# Mutating a helical minibinder against an ester cyclase

The target is an ester cyclase from Lewinellaceae, possibly a single domain of the protein. All structures and binding outcomes here come from computation, not experiment.

Target sequence: MKSLFILSALFAALSFSTLQAQEKDAGKIVTHYFAWVDAGNLDAVGELLTDDFTVSAPFSPSVTINKMGWKGVGESFKTAFPDMHHEIVDWFASGNKVAVRGVFTGTNTGSMMGNPPSNNKSEVPLTAIFELDGKGKIRSLDIKFDMKNFEAQLMAAPDAGKTNN

Starting minibinder, 81 residues: MVSEEELEKELEKLKKELEKLKKEFSEVMKKNKKHFFELSLILGAVIGNVKYFEENKEPDLEDAIESVEYAKEKLKEFKKE

This is the structural model for those sequences.
Amino acid sequence: MKSLFILSALFAALSFSTLQAQEKDAGKIVTHYFAWVDAGNLDAVGELLTDDFTVSAPFSPSVTINKMGWKGVGESFKTAFPDMHHEIVDWFASGNKVAVRGVFTGTNTGSMMGNPPSNNKSEVPLTAIFELDGKGKIRSLDIKFDMKNFEAQLMAAPDAGKTNN
Amino acid sequence: MVSEEELEKELEKLKKELEKLKKEFSEVMKKNKKHFFELSLILGAVIGNVKYFEENKEPDLEDAIESVEYAKEKLKEFKKE
């Protein structure tokens, strides 16, 4: 009786410690992902992604975007918004999943596929679910943001009614 | 199983379609700026998917084909606006 209870308690304690370590690692992976995306270091981003990585995004809801496709999207973002930043508002992990609530900010001072910059600032709430492979890499990403709102911010008429200093 | 020769033919076909998409994208963007951001991101993803198929072969062929077809349909849709 006592031996079985002690073994069960030790197993539960070891499992709890393993889960806490996985959650810390998950937070670091997601934090590094966004930091390298913001820096435009897409090779570093690619090293965080598995070879079979896939992503779902608002502009391509019915088509699989693979690792290289997502790096191409990231390149377009960084070119268009050299000052881009992803603020992580909060996150939580459960199993191999990490849910993130964040905000993208950036000023469109770079051209995008030959289209001249608007010089408009954007502030776009986002949510993302990362699936981790348990070996320090991201297997999939499901990111959601309001695409029409983002485009509207980019296409806004000059701020004639807005006072800046 | 698809032969290596057939995969190379599919790759050359995809590359030709991608160059056609790039041209058509540029023409649409000159006329209709309304969806430029969405189309730019789609095109970036397509370029990447085709490149990934070129580097990794068969497991990624369907992804590359689907992304090209999706971009074609979105371009047709936005040309009407």

The binder sits mainly on its second helix. There, Phe37 lies among the target's Phe77, Phe81, Met112, Met147, Phe150, Glu151 and Leu154, while binder Leu41 and Ile42 rest on target Phe59. Farther along, binder Asn49 and Tyr52 meet the target around Asn66. The first and third helices add flanking contacts. The starting design is the current lead at the outset, and each trial is made on the current lead and compared with it.

## Trial 1: Tyr52Ile

Binder Tyr52, on the second helix, hydrogen-bonds to the backbone of target Asp51 and lies against target Asn66 and Met68. Replacing it with isoleucine is computed to be unfavorable. Only the Met68 contact survives, suggesting that a short, branched side chain covers this surface less well than a ring.

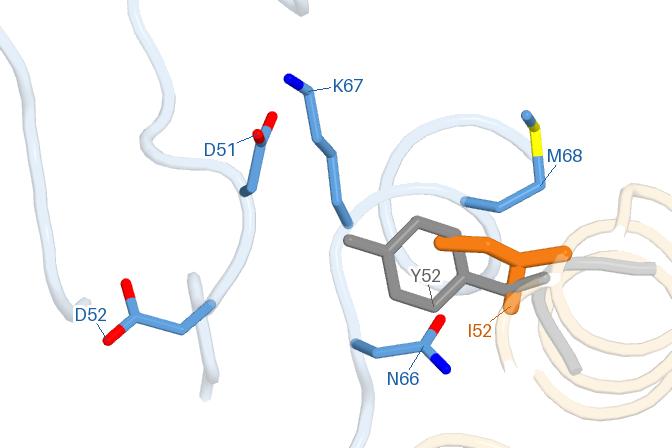
Tyr52Ile near target Asp51, Asn66 and Met68, with the old side chain gray, the new one orange and target residues blue. Each close-up shows one of several predicted models, with close polar atoms joined by dashes; the text goes by what most predictions agree on, which may be fewer bonds.

## Trial 2: Leu43Pro

Leu43, in the binder's second helix, only grazes target Met113. Proline here is predicted to be tolerated, though it is not carried forward. It settles against Met113 as binder Phe25 loses that contact. Proline usually strains a helix, and the contacts do not explain why no cost appears.

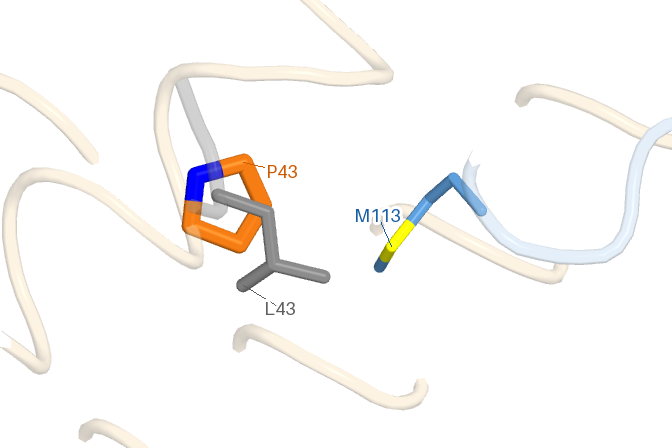
Leu43Pro beside target Met113.

## Trial 3: Asn49Leu

Binder Asn49 hydrogen-bonds to target Asn66 and to the backbone of target Thr64 and Asn66. The leucine variant scores below the current lead. Leu49 touches target Gly69 instead and makes none of those bonds. This loop probably needs a polar partner, which a hydrocarbon side chain cannot provide.

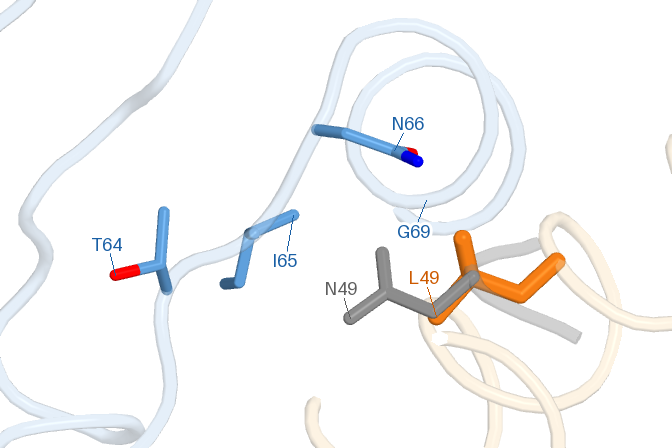
Asn49Leu with target Thr64, Ile65, Asn66 and Gly69.

## Trial 4: Phe37Trp + Gly48Gln

Binder Phe37 occupies the largely hydrophobic patch around target Met112 and Phe150, while binder Gly48 skims target Asn66, Met68 and Gly69. The pair scores level with the current lead and is set aside. Trp37 gives up target Phe77 and Met147 but reaches Ala80 and Asn108, and Gln48 rests on target Met68 and Gly72. The patch seems to accept a larger ring, though the two effects could cancel.

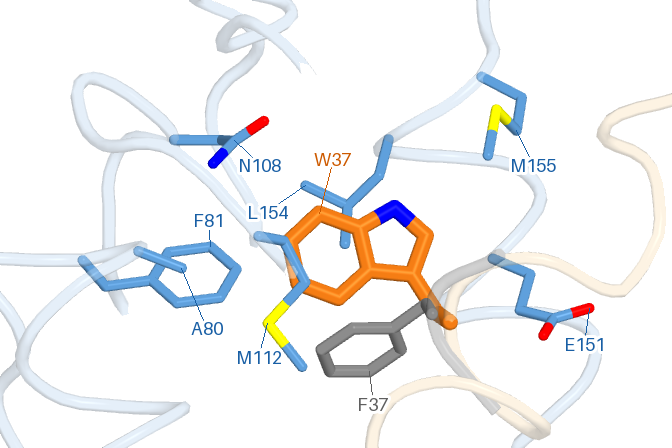
Phe37Trp among target Phe81, Asn108, Met112, Glu151 and Leu154.

## Trial 5: Lys34Ala + Phe37Tyr

Lys34, on the binder's second helix, is in marginal contact with target Glu151, a turn away from Phe37 and its hydrophobic patch. Together the mutations are computed to be neutral, and the current lead stands. Ala34 stays peripheral. Tyr37 hydrogen-bonds to target Asn108 and Ser118 but leaves target Phe77, Phe81 and Met147, so polar gains may offset lost packing.

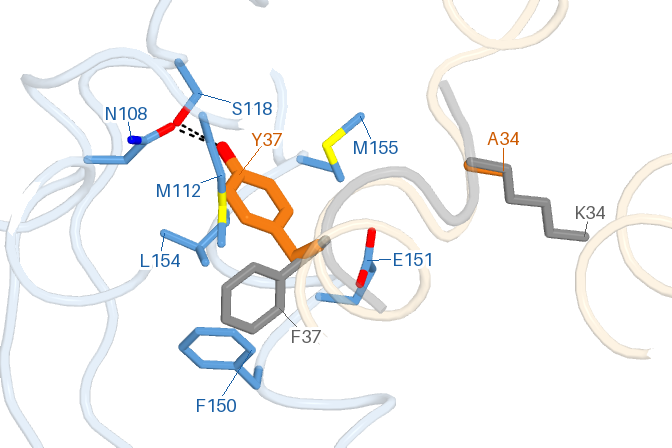
Lys34Ala + Phe37Tyr with target Asn108, Met112, Ser118 and Glu151.

## Trial 6: Tyr52Phe + Asp63Gln

This trial removes the hydroxyl from binder Tyr52, which bonds to target Asp51, and changes Asp63, which touches target Thr64 from the third helix. The predicted result is essentially unchanged, so neither mutation is kept. Phe52 lies on target Met68 and Lys71, Gln63 hydrogen-bonds to target Asn66, and binder Lys51 gains a salt bridge with target Glu75. Set against Tyr52Ile, either the ring matters more than the hydroxyl or the new polar contacts compensate.

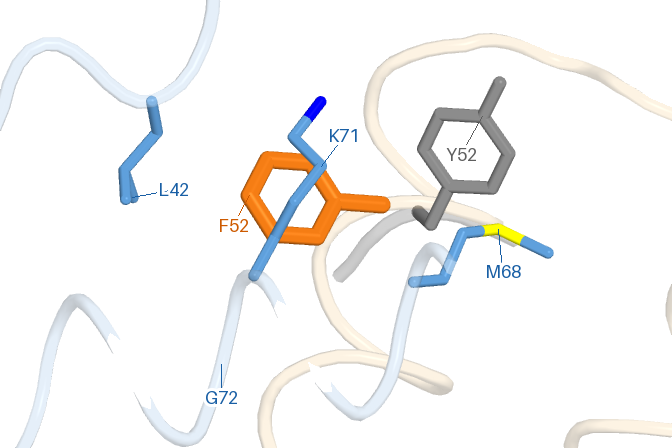
Tyr52Phe near target Met68, Lys71 and Gly72, with the old binder laid onto the new pose.

## Trial 7: Phe37Tyr + Asp63Ile

The binder's Phe37, in the patch by target Met112, and Asp63, against target Thr64, change together. This combination is predicted to be advantageous and becomes the current lead. Tyr37 again bonds to target Asn108 and Ser118, the backbones of binder Phe36 and Tyr37 bond to target Glu151, and Ile63 stays on Thr64.

An uncharged side chain may sit more easily against threonine than aspartate does. However, neither mutation is tested alone, and the earlier Tyr37 variant also carried Lys34Ala, so the credit stays with the pair.

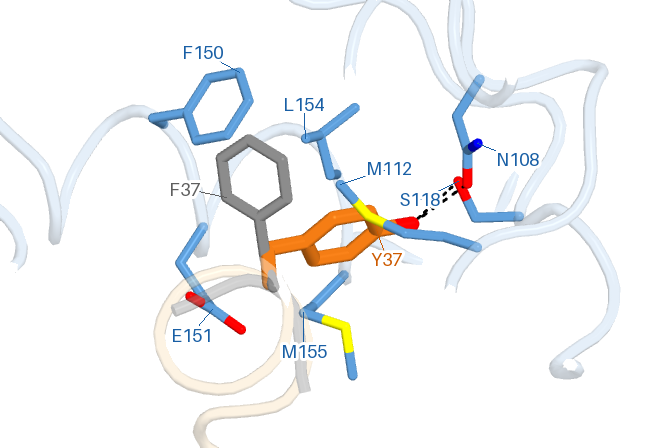
Phe37Tyr with target Asn108, Met112, Ser118, Glu151 and Leu154.

## Trial 8: Glu38Lys + Tyr70Leu

Binder Glu38 touches target Met147 and sits near the like charge of target Glu151. Tyr70, on the binder's third helix, bonds to the backbone of target Phe59 and contacts target Ser60 and Val63. The double mutant scores far below the current lead. Lys38 removes the charge repulsion and reaches Phe59, but Leu70 cannot make the tyrosine's hydrogen bond, and binder residues 36 and 37 lose their backbone bonds to Glu151. These losses may outweigh any electrostatic gain; either mutation could be responsible.

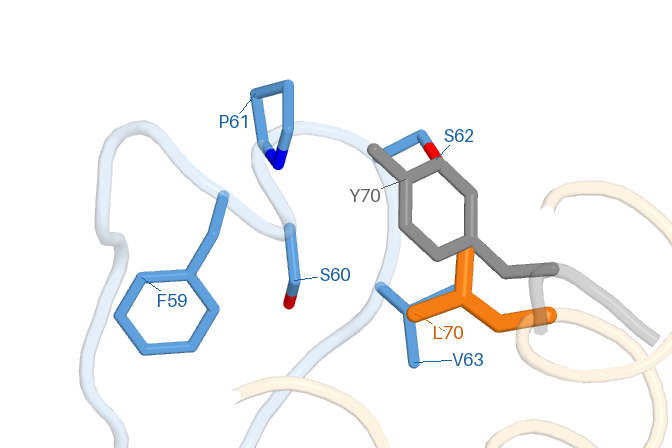
Tyr70Leu beside the target stretch from Phe59 to Val63.

## Trial 9: Phe25Trp + Gly48Asp

Phe25, on the binder's first helix, leans on target Met113, and binder Gly48 lies just off target Met68 and Gly69. The changes are predicted to be severely damaging. The complex cannot be modelled with confidence, leaving no reliable contacts to explain the result or single out either mutation.

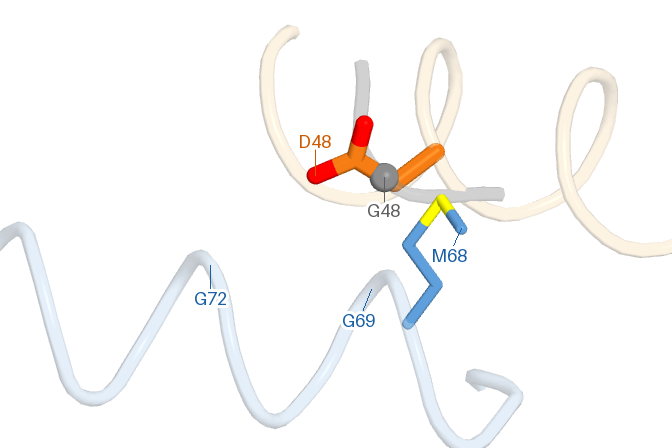
Gly48Asp near target Met68, Gly69 and Gly72.

## Trial 10: Gly48Met

Binder Gly48, with its faint contacts around target Gly69, now changes alone. Methionine is computed to be strongly unfavorable. It reaches target Gly72, while binder Asn49 loses its bonds to the target backbone and binder Ala45 leaves target Ile65. The side chain may displace this stretch of helix, but bulk alone is an incomplete explanation, since glutamine was tolerated alongside Phe37Trp.

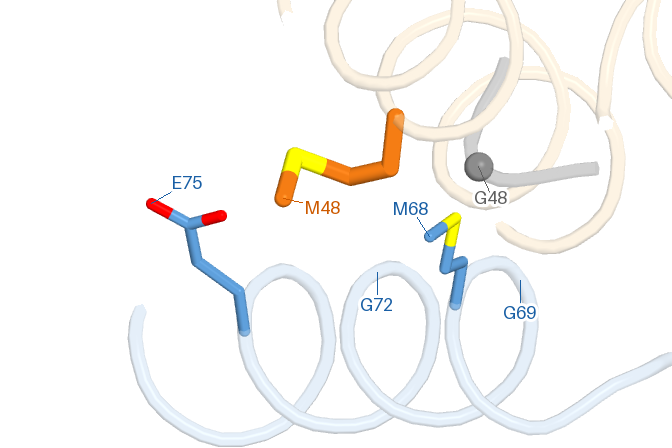
Gly48Met with target Met68, Gly69, Gly72 and Glu75.

## Trial 11: Phe25Leu + Glu38Leu

Leucine replaces both binder Phe25, on target Met113, and binder Glu38, by target Met147 and Glu151. The variant scores well below the current lead. Leu25 keeps Met113 and Leu38 adds target Phe59, but binder Lys33 loses its bond to target Asn115, and residues 36 and 37 again lose their backbone bonds to Glu151. Both Glu38 replacements share that last loss, hinting that glutamate helps seat the helix, though neither is isolated.

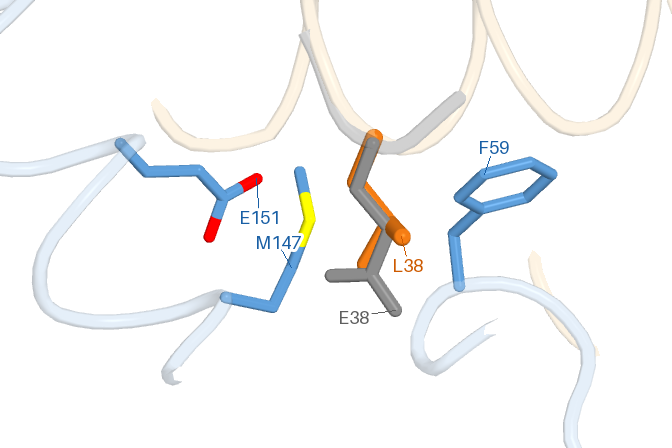
Glu38Leu with target Phe59, Met147 and Glu151.

## Trial 12: Tyr37Ser

Binder Tyr37 bonds to target Asn108 and Ser118 and lies against target Met112, Glu151, Leu154 and Met155. Shrinking it to serine is predicted to be highly damaging. Ser37 retains Met112 and hydrogen-bonds to Glu151, but the other contacts vanish. A hydroxyl apparently cannot replace the bulk that phenylalanine, tryptophan and tyrosine all supply.

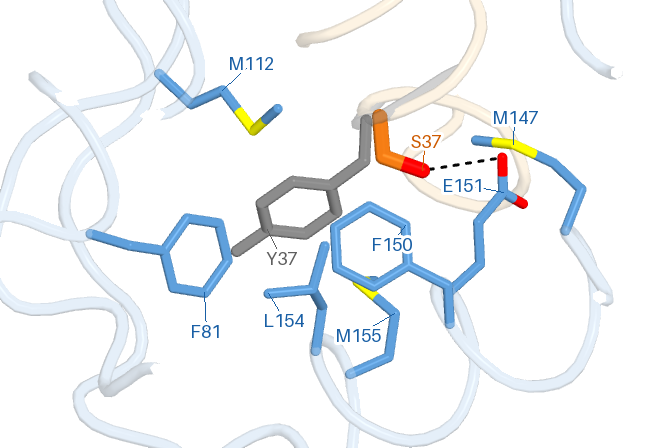
Tyr37Ser among target Phe81, Met112, Phe150, Glu151 and Leu154.

## Trial 13: Lys33Val

Lys33, early in the binder's second helix, hydrogen-bonds to target Asn115. Valine is computed to be strongly favorable, and this design becomes the current lead. Val33 nestles against target Met112, Leu154 and Met155, and the pose shifts. Binder Ser26 now bonds to target Met113 and Asn115, binder Met29 reaches Met112, and binder Phe25 leaves Met113. A compact nonpolar group likely suits these greasy neighbors better than a charged one, although the repositioning may contribute too.

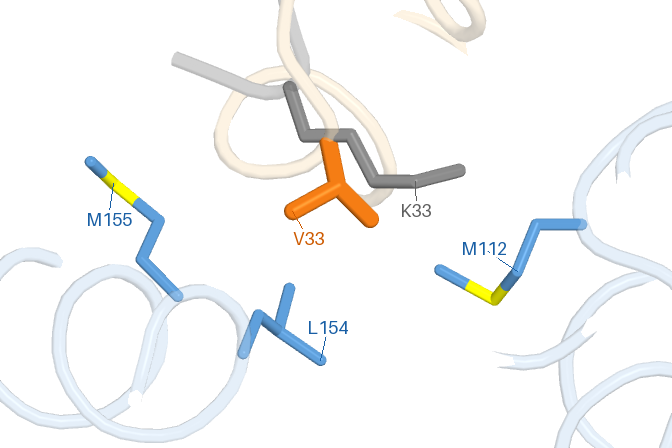
Lys33Val with target Met112, Leu154 and Met155, with the old binder laid onto the new pose.

## Trial 14: Lys34Arg + Asn49Phe

Binder Lys34 now rests on target Glu151 and Met155, while binder Asn49 bonds to target Thr64 and Asn66. Mutating both scores far below the current lead. Arg34 keeps the lysine's contacts, but Phe49 hardly reaches the loop, and binder Tyr52 loses target Asp51 and Asn66. Given Asn49Leu, the lost polar anchor is the likelier cause, though arginine is not tested separately.

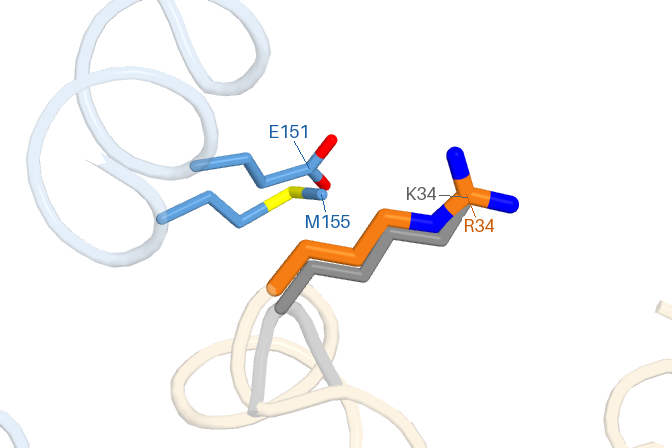
Lys34Arg beside target Glu151 and Met155.

## Trial 15: Phe36Tyr

In the current lead, binder Phe36 sits among target Ser76, Phe77, Ala80, Met112 and Met113. Adding a hydroxyl is predicted to be very damaging. The pose shifts, with Tyr36 bonding to the backbone of Met112 and touching target Asn115, while binder Ser26 and Met29 lose the contacts gained with Val33. The mostly nonpolar site probably accommodates the hydroxyl poorly.

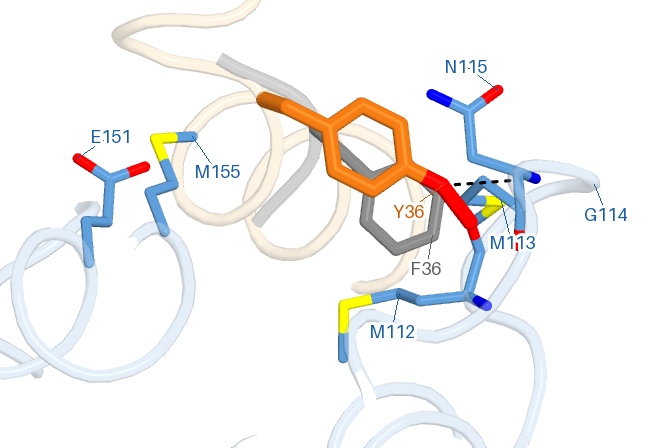
Phe36Tyr near target Met112, Met113 and Asn115, with the old binder laid onto the new pose.

## The final design

The best design comes from trial 13 and carries Lys33Val + Phe37Tyr + Asp63Ile. It scores far above the start, with a confidently predicted interface.

Final sequence: MVSEEELEKELEKLKKELEKLKKEFSEVMKKNVKHFYELSLILGAVIGNVKYFEENKEPDLEIAIESVEYAKEKLKEFKKE

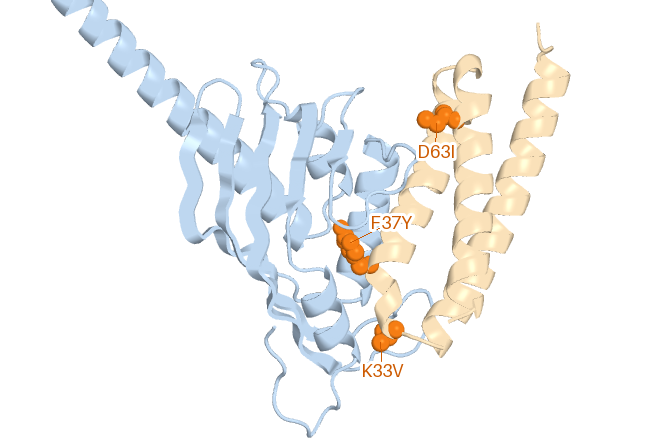
The final complex, with the target pale blue, the binder pale orange and side chains that differ from the start as orange spheres.

## What this target wants

The predictions favor a hydrophobic core on the binder's second helix: compact valine at 33 against target Met112, Leu154 and Met155, phenylalanine at 36, and a large aromatic at 37. In the final pose, Tyr37 lies on target Phe77, Phe145, Met147 and Phe150 and bonds to the backbone of target Pro58. Binder Leu41 and Ile42, never varied, cover target Phe59.

Around that core, the predictions favor hydrogen-bonding Asn49 at the target's Thr64 to Asn66 loop, an aromatic at binder position 52 and glycine at 48. Support for binder Ile63, Glu38 and Tyr70 comes only from paired mutations.

They argue against serine at 37, tyrosine at 36, methionine at 48, isoleucine at 52 and nonpolar residues at 49. They also caution against replacing Glu38 merely because it sits near a like charge.